# Reading a nanobody interface on a TfoX domain

A phenylalanine set in a loop, with several methionines nearby, marks this site on a bacterial TfoX N-terminal domain-containing protein. The binder is a 118-residue nanobody. All structures and binding effects here are computed predictions, not measurements.

Target sequence: MPYDPHLADLMRDALKRRKGISEKKMFGGFCWMLNGNMLCGVEVGRFMFRVGKDLEAEALTRPGAVVIDFNGRRMGGMVWVEADACIETGLKDWISFAAQFAGSLPPK

Starting nanobody: EVQLQASGGGLVQPGGSLRLSCAASGIDVDTLVNSWYRQAPGKQREVVATIVADFMTDYQDSVEGRFTISRDMAKNTVYLQMNSLKPEDTAVYFCNADYLYSGSPGYWGQGTQVTVSS

Structure prediction before any mutation:
């Protein structure tokens, strides 16, 4: 299964009061956009966050965060976060962290 | 039925340019990870450029600054602009559209030959 519906519902709840959020089917699952720029996503057992290259090192110090490798290429500026670790440390805190980058981009 | 159709290869002199096209049908290129790979004779297929929807591009070190991956959503097509071509760029080039998540199959186009020679 390309994404976990329960994790998607958790993300929807965490994002429900934030302005500028839209949902898009992407990558075989769901992603959420902030003012048209990708912010986060959900897979099975983990969330994806777009933090930008400048904040990536800091993001990787957080529990459960790992780099994204795709076909031998590191996808800079994006991280996977284990869902259990993310829920334990605060899903909204992760969203706010990622929004520093995505919220700084020109609206689409 | 999902199909990717790669085209635009050919014979070109060193320093020349080519633009490869990968026309997609049955899927929306905006929702997937799109890559160009190449395979030279006797070598393994390697990724040269990747675009993630509208917001991220990444390049193999040997082509950065010379190749540009892009797309046209109206035509549902992914491009690879190849400038300052060198003999070592000679290969069969393949386009790929894939899901970010493991466990989902991706899609491959047929190869298009690029030959860079005097």
């Amino acid at each position: 299964m390309p994404y976990d519906p329960h994790l998607a519902d958790l993300m929807r709840d965490a994002l429900k009061r934030r302005k500028g959020i839209s949902e898009k089917k992407m990558f075989g699952g769901f992603c959420w956009m902030l003012n048209g720029n990708m912010l986060c996503g959900v897979e099975v057992g983990r969330f994806m966050f777009r933090v930008g290259k400048d904040l990536e090192a800091e993001a990787l110090t957080r529990p459960g965060a790992v780099v994204i490798d795709f076909n031998g290429r590191r996808m800079g500026g994006m991280v996977w976060v284990e869902a259990d670790a993310c829920i334990e440390t605060g899903l909204k805190d992760w969203i706010s962290f990622a929004a520093q980058f995505a919220g700084s981009l020109p609206p689409k | 039925e999902v199909q990717l159709q790669a085209s635009g290869g050919g014979l070109v002199q060193p320093g020349g340019s080519l633009r490869l096209s990968c026309a997609a049908s049955g899927i929306d290129v905006d929702t997937l990870v799109n890559s160009w790979y190449r395979q030279a004779p006797g070598k393994q297929r390697e990724v040269v450029a990747t675009i993630v929807a509208d917001f991220m591009t990444d390049y193999q070190d040997s082509v950065e600054g010379r190749f540009t991956i892009s797309r046209d959503m109206a035509k549902n097509t992914v491009y690879l602009q190849m400038n300052s071509l060198k003999p070592e760029d000679t290969a069969v080039y393949f386009c790929n559209a894939d899901y970010l998540y493991s466990g989902s199959p991706g899609y491959w186009g047929q190869g298009t030959q690029v030959t860079v020679s005097s």

Numbering runs sequentially along each chain, not by an antibody scheme. The phenylalanine is target F27, and all three of the nanobody's binding loops, CDR1, CDR2 and CDR3, touch it at the start. Every substitution is made in the binder, and each mutant is compared with the parent sequence, meaning the best design so far.

## Mutant 1

Q: Up, down, or flat: predicted binding after Y101->R?

A: Flat. In CDR3, Y101 lies against target P2, F27, G28, G29, V42, E43 and W80 and hydrogen-bonds to the V42 backbone. Arginine keeps only target P2. The contacts do not explain why so much loss is tolerated. The parent sequence stays.

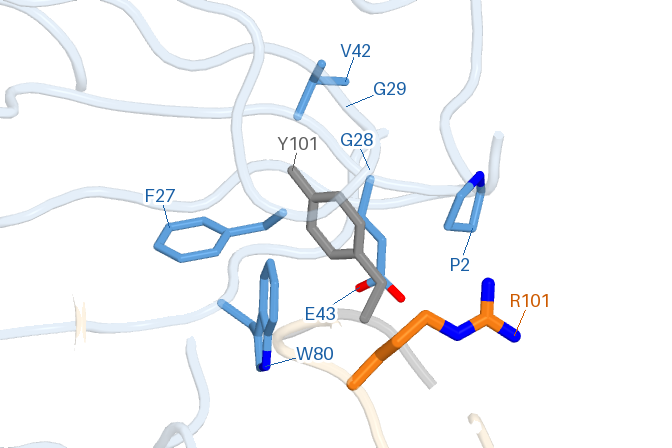
Y101->R near target P2, F27 and W80, with the old side chain gray, the new one orange and target residues blue. Each close-up shows one of several predicted models, with close polar atoms joined by dashes; the text goes by what most predictions agree on, which may be fewer bonds.

## Mutant 2

Q: Where is V33->W predicted to land relative to the parent sequence?

A: Below it. V33 in CDR1 rests on target F27 and F70, whereas the mutant cannot be placed reliably. Tryptophan may be too bulky to fit beside those rings.

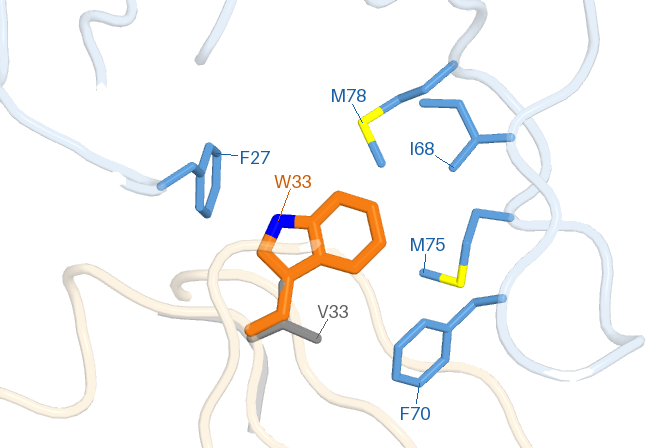
V33->W near target F27, F70 and M75.

## Mutant 3

Q: Good or bad for predicted binding: L32->P with L100->M?

A: Very bad. L32 in CDR1 only grazes target F27, while L100 in CDR3 nestles among target F27, M48, F70, M75 and W80. The mutant's binding geometry is uncertain. Proline could distort CDR1, or methionine could fit less well; neither is tested alone.

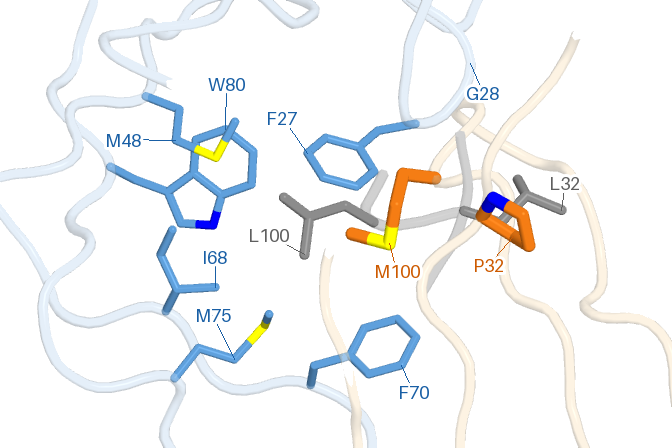
L32->P and L100->M, overlaid on the parent's pose, near target F27, F70 and W80.

## Mutant 4

Q: What are V52->Q and F55->Y likely to do to modelled binding?

A: Likely diminish it. In the parent's CDR2, V52 touches target F27 and M75, and F55 touches target M26, F27, M38 and R50. No dependable pose emerges for the mutant. Polar glutamine may suit valine's greasy surroundings poorly, but the two effects cannot be separated.

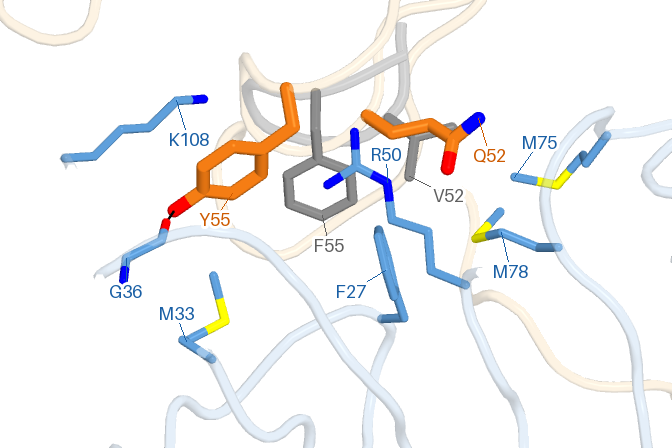
V52->Q and F55->Y near target F27, R50 and M75.

## Mutant 5

Q: Up, down, or flat: predicted binding after F55->L and Y59->S?

A: Flat. Leucine keeps target F27, M38 and R50, trades M26 for M78, and loses the backbone hydrogen bond to R50. Also in CDR2, S59 preserves the backbone hydrogen bond to target R73, which seems not to need tyrosine's ring.

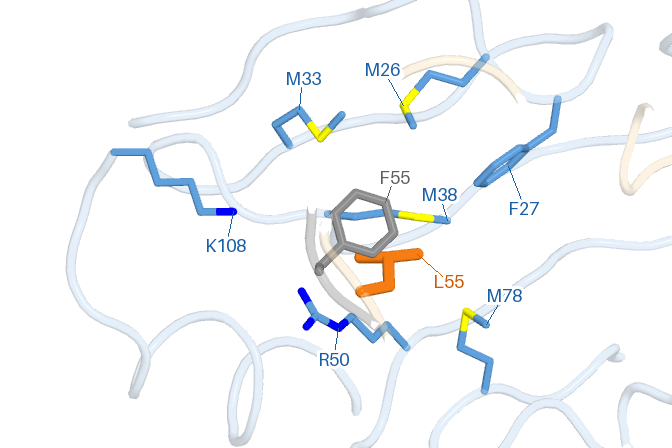
F55->L near target M38, R50 and M78.

## Mutant 6

Q: Where is D54->L with Y101->F predicted to land against the parent sequence?

A: Below it. D54 in CDR2 only brushes target K108, and phenylalanine lacks the hydroxyl of Y101, a residue that hydrogen-bonds to the target V42 backbone. Losing either polar group might matter, but the mutant's placement is too uncertain to tell.

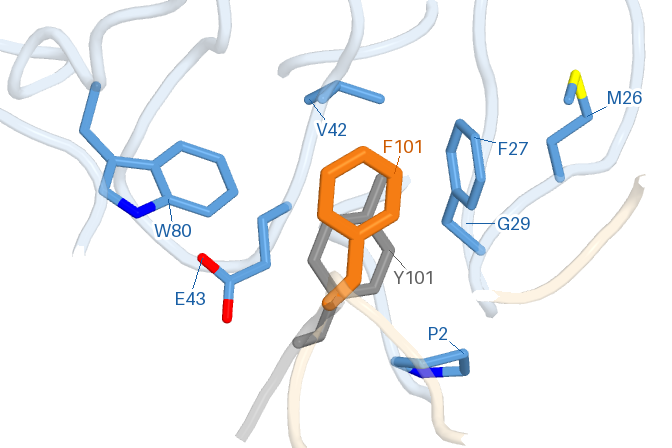
Y101->F near target F27, V42 and W80.

## Mutant 7

Q: Good or bad for predicted binding: M56->Y with Y101->F?

A: Good. Y56 in CDR2 keeps methionine's contact with target M75 and adds a hydrogen bond to the target R74 backbone. F101 gives up the bond to target V42, forms a backbone-to-backbone bond with target F27, and reaches target C31 and M48. Some packing by binder V33, V47 and L100 is lost. Either substitution could supply the gain, and both enter the parent sequence.

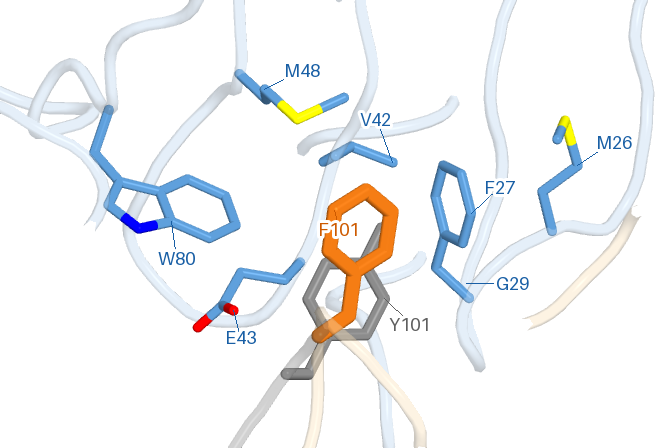
Y101->F near target F27, M48 and W80.

## Mutant 8

Q: What is Y59->P likely to do to modelled binding?

A: Likely nothing. Proline loses the backbone hydrogen bond to target R73, suggesting that this bond is dispensable. Meanwhile, framework V47 regains target R73 and binder F55 leaves target F27. The parent sequence keeps Y59.

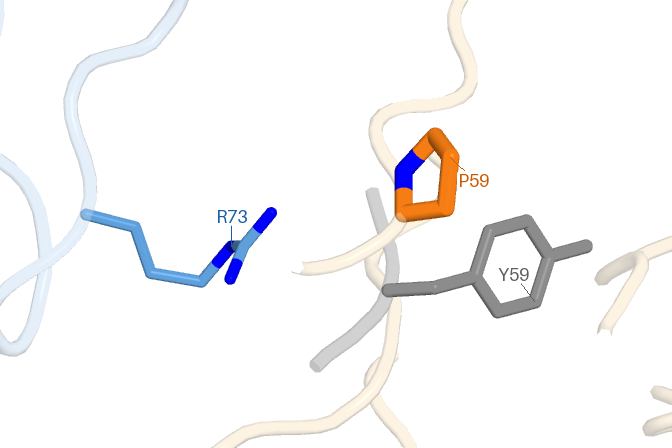
Y59->P near target R73.

## Mutant 9

Q: Up, down, or flat: predicted binding after F55->Y and G103->R?

A: Up. Y55 shifts from target F27 and M78 toward M26 and M33, keeps M38, and hydrogen-bonds to target K24 and, through backbone, R50. In CDR3, G103 has no lasting contact, but arginine forms a salt bridge with target E43 and a hydrogen bond to the target V44 backbone, despite the like charge of target R46 nearby.

These gains plausibly outweigh losses such as binder D30's salt bridge with target K24. Both substitutions are carried forward.

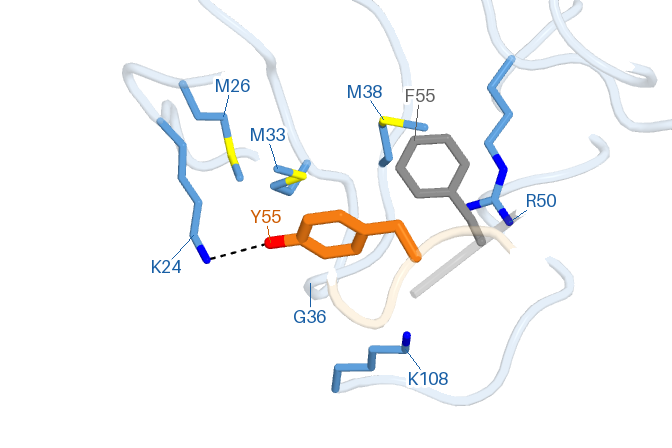
F55->Y near target K24, M26, M33 and M38.

## Mutant 10

Q: Where is L100->F predicted to land relative to the parent sequence?

A: On par. The ring keeps target W80 and the backbone bond to F27, and trades packing on F27 for target M48, I68, F70 and M78. Binder Y55 loses its bond to target K24, among other losses that may offset the broader packing. L100 stays.

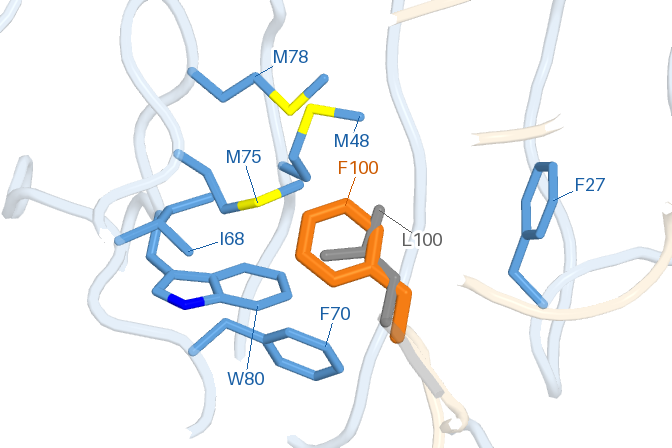
L100->F near target M48, I68, F70 and W80.

## Mutant 11

Q: Good or bad for predicted binding: D30->Y with Y55->I?

A: Neither good nor bad. Y30 in CDR1 settles against target M26, which aspartate only skims. I55 loses tyrosine's hydrogen bonds but lies against target M38, R50 and M78. Nonpolar packing may compensate. Neither substitution is kept.

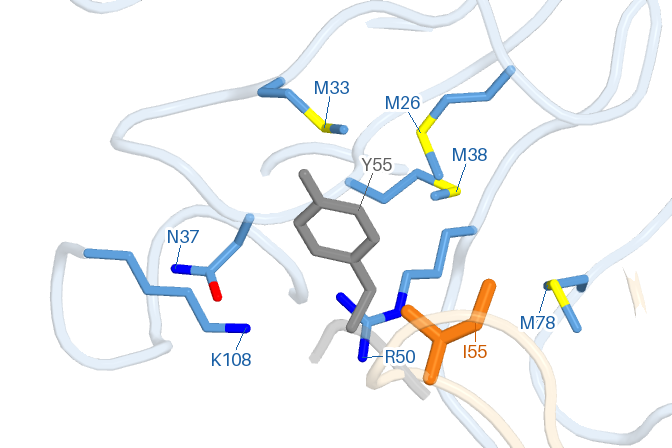
Y55->I near target M38, R50 and M78.

## Mutant 12

Q: What are V52->E and F101->W likely to do to modelled binding?

A: Likely diminish it greatly. V52 leans on target F27, and F101 fills a pocket including target F27, F30, C31, V42, M48 and W80. The mutant has no trustworthy pose. Burying glutamate's charge could be costly, though the larger ring may also contribute.

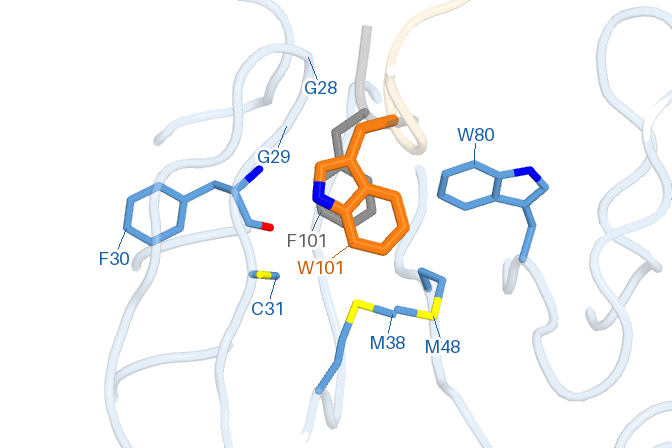
F101->W near target F30, C31, M48 and W80.

## Mutant 13

Q: Up, down, or flat: predicted binding after Y55->W and Y59->I?

A: Flat. W55 drops tyrosine's hydrogen bonds but covers target F27, M38, R50 and M78, and I59 retains the backbone bond to target R73. The methionine-rich patch appears to accept several hydrophobic shapes. The parent sequence is unchanged.

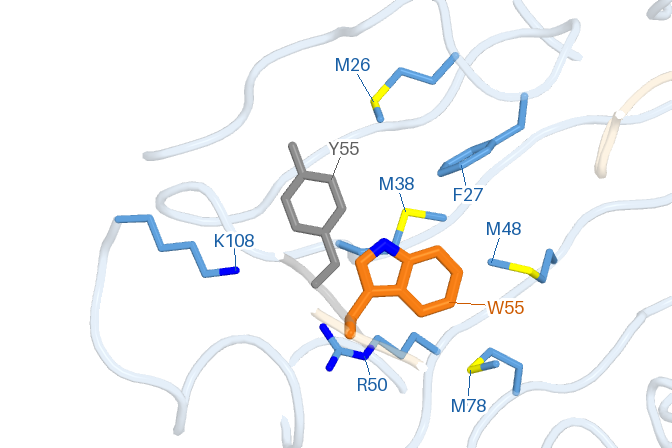
Y55->W near target F27, M38, R50 and M78.

## Mutant 14

Q: Where is Y55->Q predicted to land relative to the parent sequence?

A: Below it. Glutamine touches target R50 and K108, abandoning M26, M33, M38 and the bond to K24. Binder R103 also loses its salt bridge with target E43. The tolerated residues at position 55 all reach target M38, so hydrophobic contact there seems important.

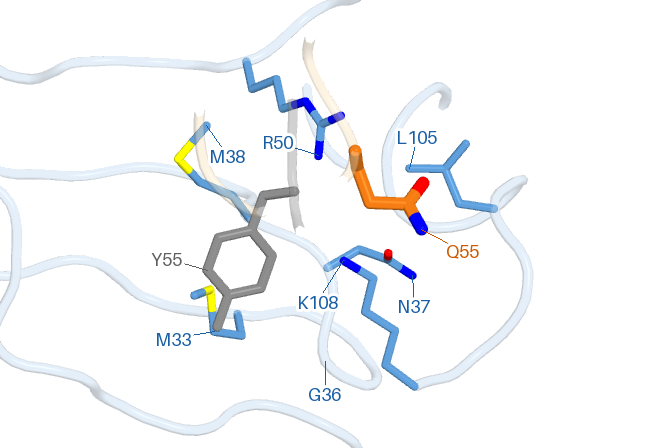
Y55->Q near target M38, R50 and K108.

## Mutant 15

Q: Good or bad for predicted binding: T50->V with F101->W?

A: Neither good nor bad. V50 in CDR2 makes fuller contact with target R73 and M75. W101 stays against target F27, C31, V42, M48 and W80, while some hydrogen bonds elsewhere disappear. Neither is kept, but tolerance of tryptophan here points to V52->E as the likelier problem in mutant 12.

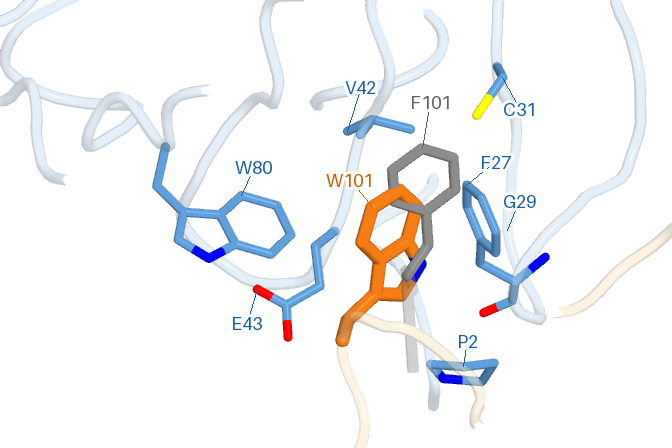
F101->W near target F27, C31, V42 and W80.

## Mutant 16

Q: What are D54->N and D98->S likely to do to modelled binding?

A: Likely nothing. N54 loses the salt bridge with target K108 but keeps the backbone bond to it. S98 in CDR3 still touches target F70, without aspartate's hydrogen bond to target N71. Neither charge appears essential, and the parent sequence stands.

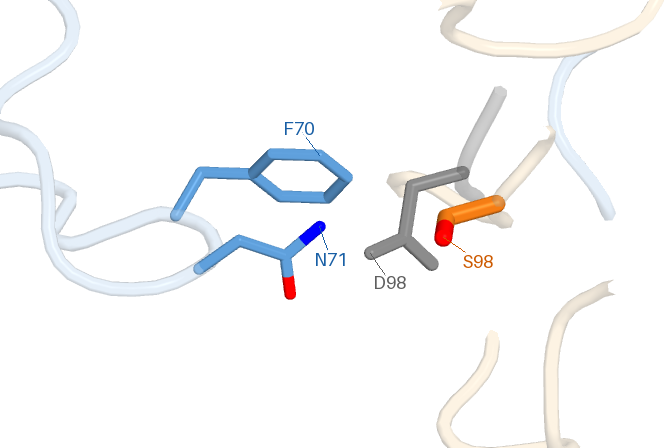
D98->S near target F70 and N71.

## Mutant 17

Q: Up, down, or flat: predicted binding after R103->Y?

A: Sharply down. Tyrosine finds no stable partner, losing arginine's links to target E43 and V44. Binder D54 and Y55 also lose hydrogen bonds to target K108 and K24, respectively. This single substitution suggests that arginine helps anchor the wider interface.

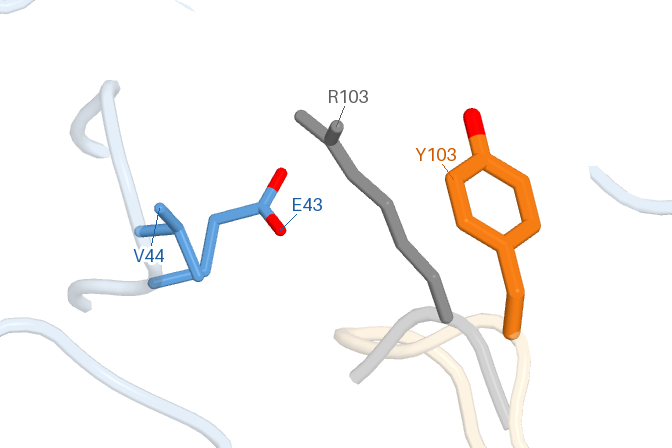
R103->Y near target E43 and V44.

## Mutant 18

Q: Where is F101->Y predicted to land relative to the parent sequence?

A: Above it. Tyrosine keeps target F27, G29, V42 and W80, adds E43, and hydrogen-bonds to the target F30 backbone. That polar contact may explain the gain, although binder L100 and R103 lose their bonds to the target backbone. The substitution is kept, restoring the starting residue and hinting that M56->Y drives the gain in mutant 7.

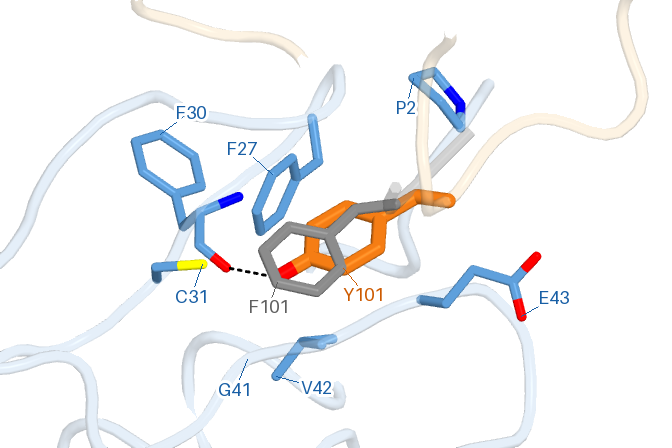
F101->Y near target F27, F30, V42 and E43.

## What the target wants

Mutant 18 is the best design overall, carrying F55->Y, M56->Y and G103->R. It is predicted to bind far better than the start, with moderate confidence in the modelled interface.

Final nanobody: EVQLQASGGGLVQPGGSLRLSCAASGIDVDTLVNSWYRQAPGKQREVVATIVADYYTDYQDSVEGRFTISRDMAKNTVYLQMNSLKPEDTAVYFCNADYLYSRSPGYWGQGTQVTVSS

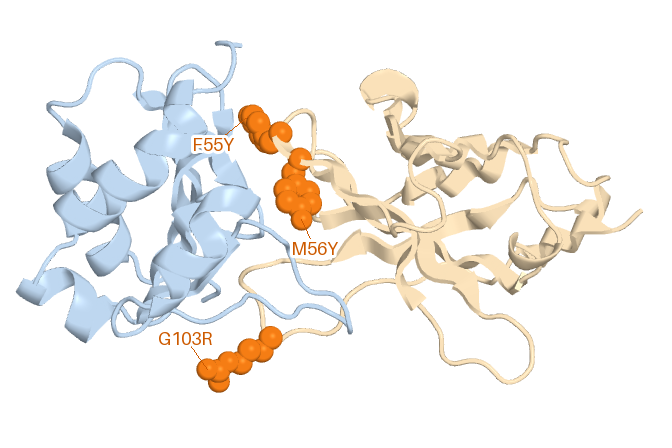
The whole final complex, with the target pale blue, the binder pale orange and side chains that differ from the start as orange spheres.

The predictions favor a hydrophobic core around target F27, F70 and W80, supplied by binder V33, V52, Y99, L100 and Y101. Compact valines suit positions 33 and 52, while position 100 accepts leucine or phenylalanine. Tyrosine beats phenylalanine at 101 in the final setting, although tryptophan and even arginine are tolerated in earlier ones.

In CDR2, they favor a hydrophobic or aromatic residue at 55 against target M38, and tyrosine at 56 against target M75 and the neighboring backbone. In CDR3, arginine at 103, facing target E43, is strongly preferred to tyrosine. Binder position 59 is permissive.

The predictions argue against tryptophan at 33, glutamine at 55 and tyrosine at 103. Polar or charged residues at 52, leucine at 54, and L32->P with L100->M also look unfavorable, though that evidence comes only from paired substitutions.